The target is an HxlR family transcriptional regulator from Actinomycetes, or possibly one domain of it. The site is a largely helical surface with exposed nonpolar side chains and charged residues at its edges.

Target sequence: MVTKQDTDLSRADSLAREIFSDVANKWAFLIIETLGERTLRFSELRNEVEGISHKMLTQNLRMLERNGLLVRKVHPTVPPRVEYTLTEPGQGLRATVDSMCGWTQRFIEDIEAARRSFDG

Starting design, a 93-residue minibinder with four helices: SGREERIEEKQAAVPSFLAIAAVAEIKREGKGQEGIDEAAREMREIVEKLVDPEDAERIARFYKEQMELFAKLPDETIERLAGEASAMLISLL

Folding the sequences together gives this model.
């Protein structure tokens, strides 16, 4: 019988690998971080995501929208205004990666302290 | 830019985070470099489904290098850090 603890550990493994998959795509993660809590137009995103091409930005925005990490909003002005905003899951991904980064930075500090103690 | 450097740090942090947990498991299984090579191969197979082959190779190589670095730590340190990492992930559920 699978216990609650076993189920939670399995979910944690799945979450970690899912986060890794999302972060592994350099452009996708950079778009997520650039958007943050803001709503931006395509041109604004392209200007802030240094080095991304129009084609790469288009492809990654479509992928992120399909995966539910952001929404594309079309305002019926003349001409239409198109904007992009992270979803709640997209914000959750940012928050989780920030936590992992802080944790990993602490590992680095522990390693450096251990090396100093050993060499001393 | 400072933001781009932070993004690169975050992108590197996730595979490093996963690597400490993997090393703890490999050591509990009594494996050495063979276990590390196997875990890196498994990681590559996962990411190949998600990114193109060139990126998958780079990611798997970085992951392997992190495991090799962490394997040099004392076993007690590895177990403590891996336990703390797992507890953090569970708390996010």

All complexes here are modeled, and the binding outcomes are predictions drawn from them, not measurements.

At the start, binder helices 1 and 4 lie against target M100, W103 and F107, while side chains from helices 1, 2 and 3 gather around target F20. Every mutation is in the binder, and each candidate is built on and compared with the running best.

## Candidate 1: F17Y

Binder F17, in helix 1, rests against target M100 and W103. With tyrosine there, computed binding goes down, and the starting design remains the running best. The model cannot place this candidate reliably, so its contacts are unknown. One possibility is that the added hydroxyl is costly to bury in a nonpolar patch.

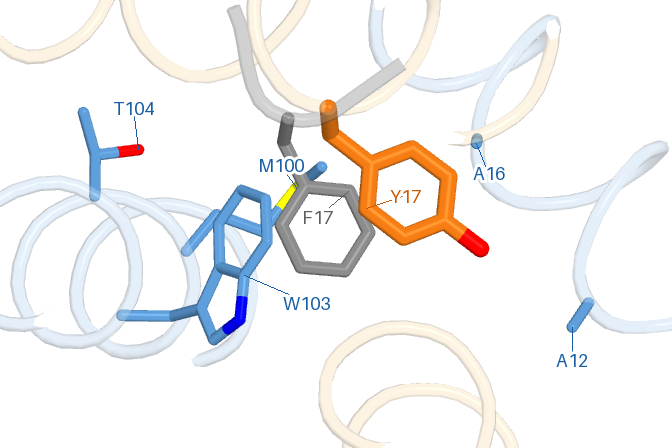
F17Y, with the old side chain in gray, the new one in orange, and target residues including M100, W103 and T104 in blue. These views use one predicted model apiece and draw its polar contacts as dashes; some don't hold up in repeat predictions, and the text doesn't count them.

## Candidate 2: R58E and L81F

Binder R58, in helix 3, has no consistent target contact, while L81, in helix 4, touches target F107. The pair is predicted to be harmless but brings no gain and is not kept. E58 also stays clear of the target. F81 reaches target W103, F107, D110 and I111, but binder M88 leaves target W103 and the backbone of binder A13 loses its hydrogen bond to target T104. The gains and losses may cancel.

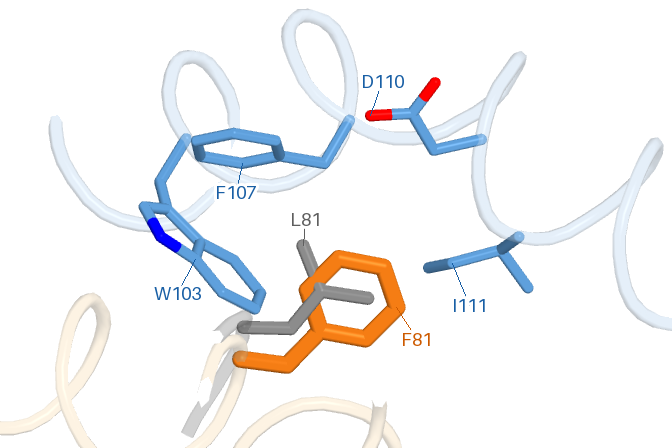
L81F with target W103, F107, D110 and I111.

## Candidate 3: I46R

Binder I46, in helix 2, only grazes target R17. The arginine variant is a far better predicted binder and becomes the running best.

R46 lies along target E18, S21 and D22 and forms a salt bridge with D22. The binder also shifts on the target. In helix 1, R6 gains a salt bridge to target E33, R3 meets target L30, and I7 meets target K26. Binder R3 loses its salt bridge to target E48, but like-charge pairings also disappear, between R3 and target R38 and between binder E4 and target E50. A long, positive side chain probably suits this acidic stretch much better than isoleucine does, though some of the benefit may come from the new pose.

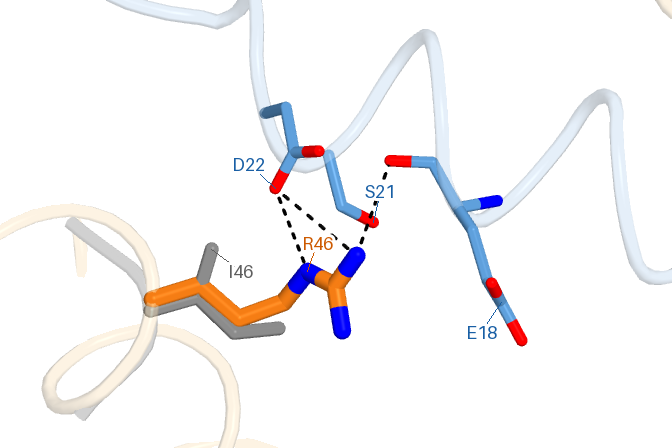
I46R with target E18, S21 and D22, the old binder overlaid on the new pose.

## Candidate 4: P15L and V47Q

In the shifted pose, binder P15 in helix 1 makes only glancing contact with target A24, as does V47 in helix 2 with target S21. Computed binding goes up, and both mutations join I46R in the running best.

L15 settles against target A24. Q47 hydrogen bonds to target N25 and to the backbone of target S21 and D22, and binder Q11 gains a hydrogen bond to the backbone of target A24. Glutamine can engage polar groups that valine cannot, and replacing proline may steady helix 1 as well as improve packing. Neither mutation is tried alone, so the credit cannot be divided.

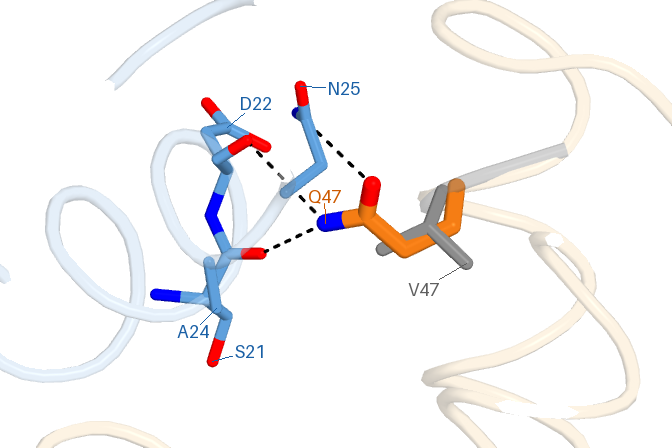
V47Q with target S21, D22, A24 and N25.

## Candidate 5: L50M

Binder L50, in helix 2, contacts target D22, Q59, N60 and M63, and its backbone hydrogen bonds to N60. Methionine leaves computed binding about level, so leucine stays. M50 keeps all of this except the contact with target D22, and binder F70 picks up target F107. The two nonpolar side chains seem to do much the same job.

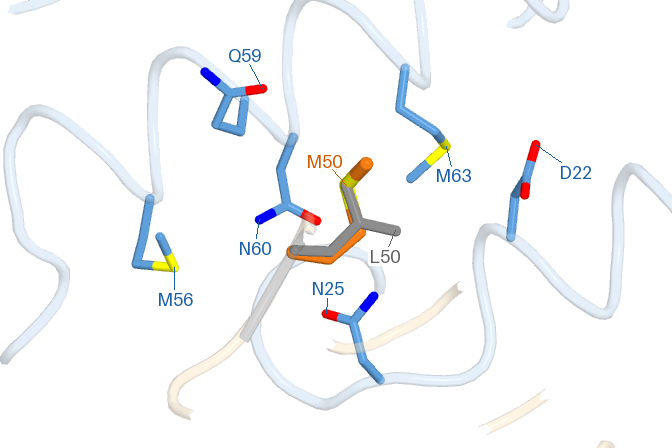
L50M with target D22, Q59, N60 and M63.

## Candidate 6: I59A and E84R

Binder I59, in helix 3, touches target N25, and E84, in helix 4, forms a salt bridge with target R106. Together the mutations are predicted to be neutral, and neither is carried forward. A59 has no lasting target contact. R84 leans on target W103 but brings its positive charge near target R106. New packing by binder Q11 and V14 on target A24, and by binder M88 on target T96, may offset the losses.

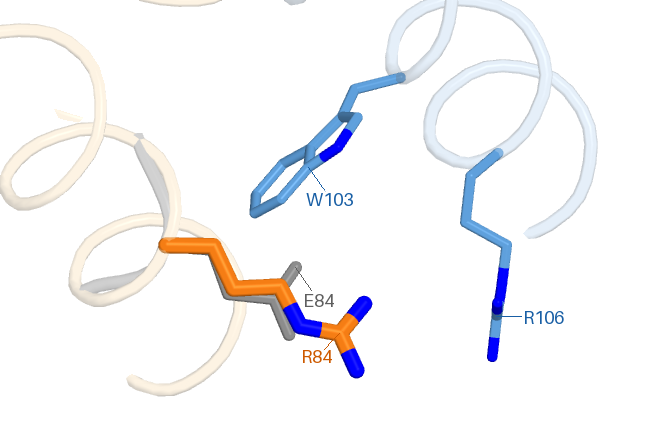
E84R with target W103 and R106.

## Candidate 7: E9R

Binder E9, in helix 1, sits against target C101. Reversing its charge gives neither a better nor a poorer predicted binder, and the running best stands. R9 only brushes target C101. Among other changes, binder K10 gains a salt bridge to target E33 and binder F17 loses touch with target F107. Neither side chain at position 9 has a charged partner on the target, which may explain the indifference.

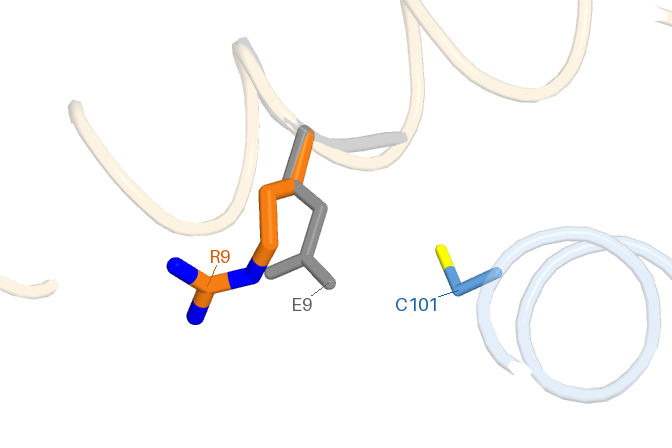
E9R with target C101.

## Candidate 8: A22L

Binder A22, in helix 1, just reaches target R17. Computed binding holds steady with leucine, and the mutation is set aside. L22 is just as loosely in touch with target R17, and binder A21 loses its contact there. The extra bulk apparently finds little to grip.

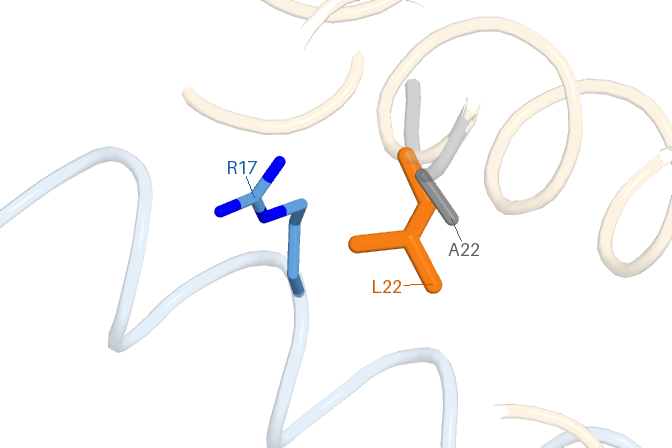
A22L with target R17.

## Candidate 9: M43Q and L92A

Binder M43, in helix 2, touches target S21, while L92, in helix 4, nestles among target I19, F20, P89 and L93. The combination is predicted to be harmless, with no gain to carry forward. Q43 stays on target S21 and hydrogen bonds to its backbone. A92 contacts target F20 and T96 and makes a backbone-to-backbone hydrogen bond with target L93. These bonds may make up for the smaller nonpolar side chain.

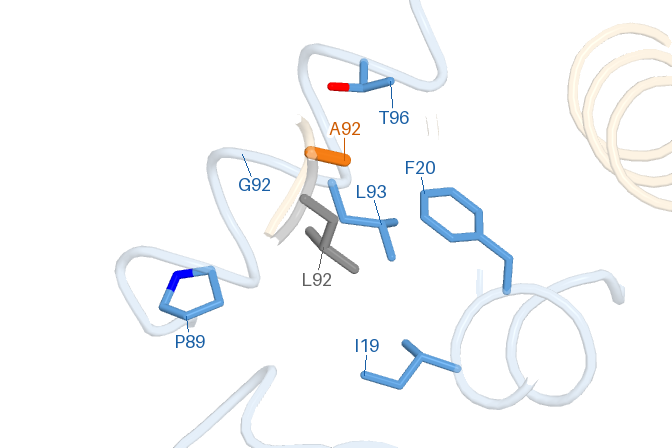
L92A with target I19, F20, P89, L93 and T96.

## Candidate 10: L18Y and M43I

Binder L18, in helix 1, lies across target R17, F20 and S21, and binder M43 also meets target S21. This candidate is a poorer predicted binder and is dropped. Y18 retains only target R17, I43 scarcely reaches target S21, and binder R46 loses its packing against target D22. Tyrosine may fit badly beside target F20, or branched isoleucine may lack the reach of methionine. Either or both could be responsible.

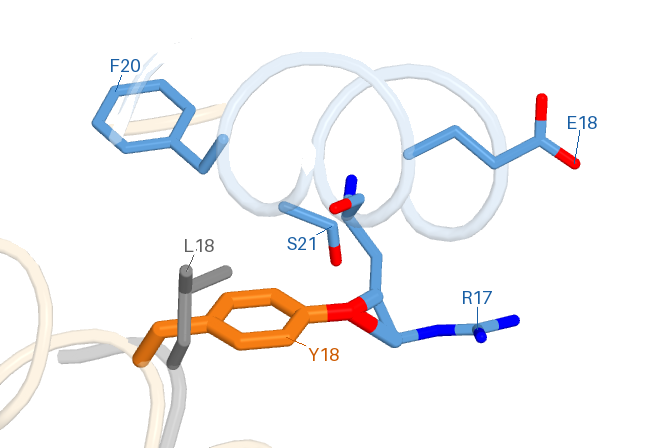
L18Y with target R17, E18, F20 and S21.

## Candidate 11: L81V

Binder L81 now contacts target F107 and D110. Shortening it to valine makes little difference to computed binding, and leucine is retained. V81 touches target W103 and F107, and target F107 trades its contact with binder F17 for one with binder F70. Taken with the earlier phenylalanine, this suggests that position 81 accepts nonpolar side chains of several sizes.

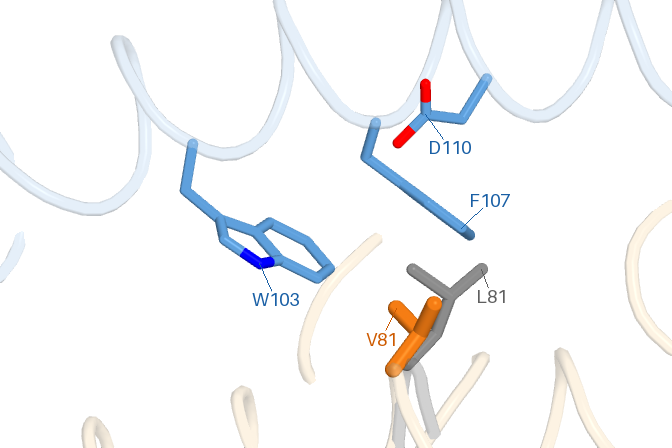
L81V with target W103, F107 and D110.

## Candidate 12: L50H

Histidine replaces binder L50 at its contact with target D22, Q59, N60 and M63. The mutation is predicted to be neutral and is not adopted. H50 packs only against target M63, while binder L69 gains contact with target R115. The backbone hydrogen bond to target N60 persists with leucine, methionine and histidine, so it may matter more than the side chain.

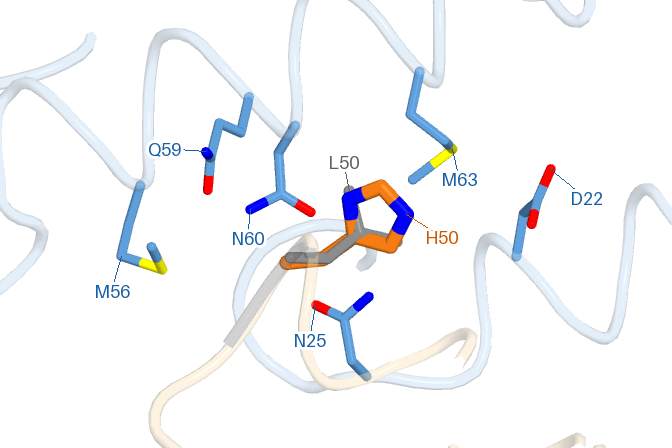
L50H with target D22, Q59, N60 and M63.

## Candidate 13: M43R

Binder M43, resting on target S21, becomes arginine. Computed binding is essentially unchanged, and the running best keeps methionine. R43 hydrogen bonds to both the side chain and the backbone of target S21, but binder L18 loses its packing on that residue, as does binder R46 on target D22. The new bonds may simply replace what the neighbors give up.

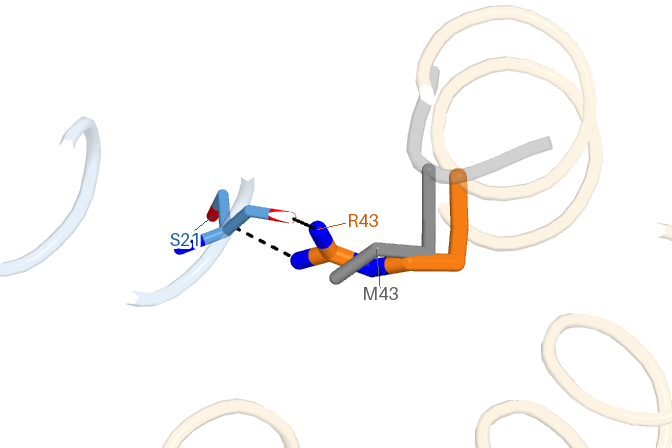
M43R with target S21.

## Candidate 14: F17M and V51T

Binder F17 now touches target M100, W103 and F107, and V51, in the loop after helix 2, touches target N25 and W27. The result is a comparable predicted binder, and neither mutation is kept. M17 holds target M100 and W103, while binder I20 and F70 pick up target W103 and F107, respectively. T51 hydrogen bonds to target W27, and binder D55 loses its salt bridge to target K26. Methionine plausibly preserves the nonpolar character of position 17, although the second mutation and the shifted pose limit comparison with tyrosine.

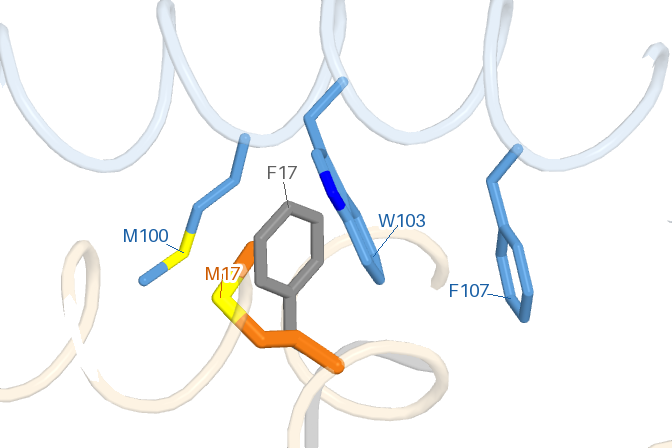
F17M with target M100, W103 and F107.

## Candidate 15: V14Y and L92W

Binder V14, in helix 1, sits among target F20, F29 and V97, and binder L92 among target I19, F20, P89 and L93. The pair is predicted to be harmful, so the running best stands. Both aromatic residues keep the old partners. Y14 adds target A24, M100 and a hydrogen bond to the F20 backbone, and W92 adds target L69 and G92. However, binder L15 comes off target A24 and binder F17 off target F107. One or both rings may crowd the interface, though the contacts alone do not explain the decline.

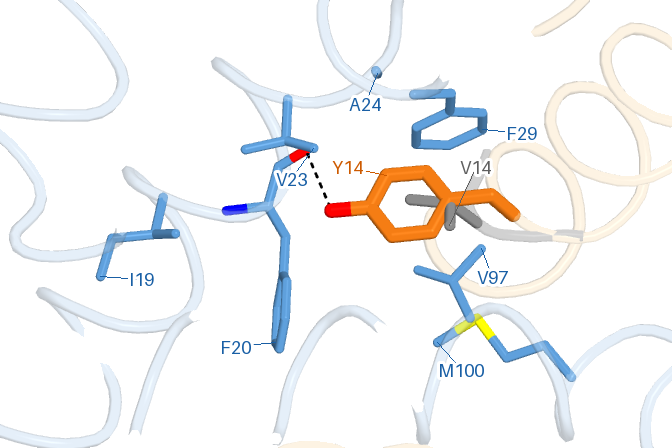
V14Y with target F20, A24, F29, V97 and M100.

## Candidate 16: E84F

Phenylalanine replaces binder E84, the salt-bridge partner of target R106. Computed binding stays about the same, and the mutation is not kept. F84 lies against target W103 and cannot form the bridge, and binder R80 also loses its bridge to target D110. As with arginine at this position, new packing may compensate, or these edge salt bridges may contribute little.

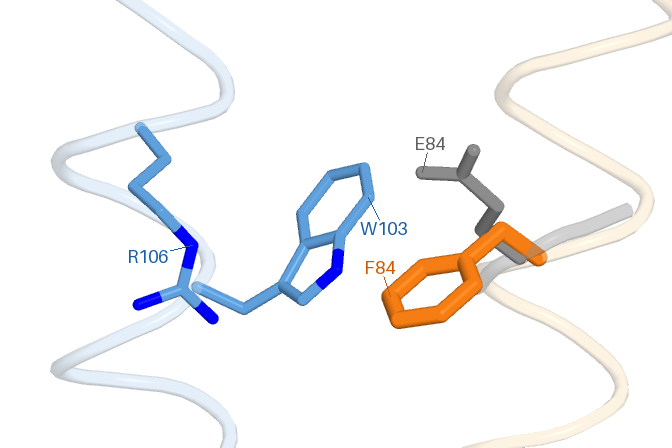
E84F with target W103 and R106.

## The overall best

Candidate 4, carrying P15L, I46R and V47Q, is the overall best. It is a far better predicted binder than the start, and its interface is modeled with confidence.

Final sequence: SGREERIEEKQAAVLSFLAIAAVAEIKREGKGQEGIDEAAREMRERQEKLVDPEDAERIARFYKEQMELFAKLPDETIERLAGEASAMLISLL

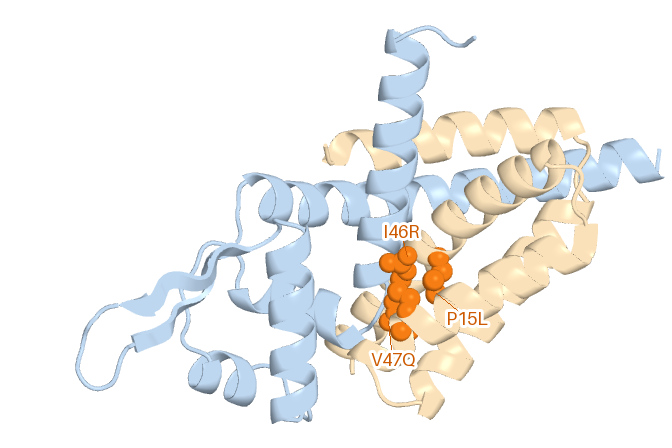
The final complex, with the target in pale blue, the binder in pale orange, and the side chains changed by P15L, I46R and V47Q as orange spheres.

## What this target wants from a binder

The predictions favor a nonpolar core with long polar side chains beside it. In the core, binder V14, L18, L89 and L92 surround target F20, while binder F17 and M88 cover target M100 and W103. The clearest gain comes from arginine at binder position 46, paired with target D22. Glutamine at 47, bonding to target N25 and the nearby backbone, and leucine at 15, against target A24, are favored as a pair.

Binder positions 9, 22, 43, 50, 81 and 84 each accept a single substitution with little predicted effect, so an extra contact or hydrogen bond need not bring a gain. The predictions argue against tyrosine at 17 and against the pairs L18Y with M43I and V14Y with L92W. Each puts a larger aromatic side chain with a polar group into the core. The favored choices there remain nonpolar and no larger than at the start: valine at binder position 14, phenylalanine or perhaps methionine at 17, and leucine at 18 and 92.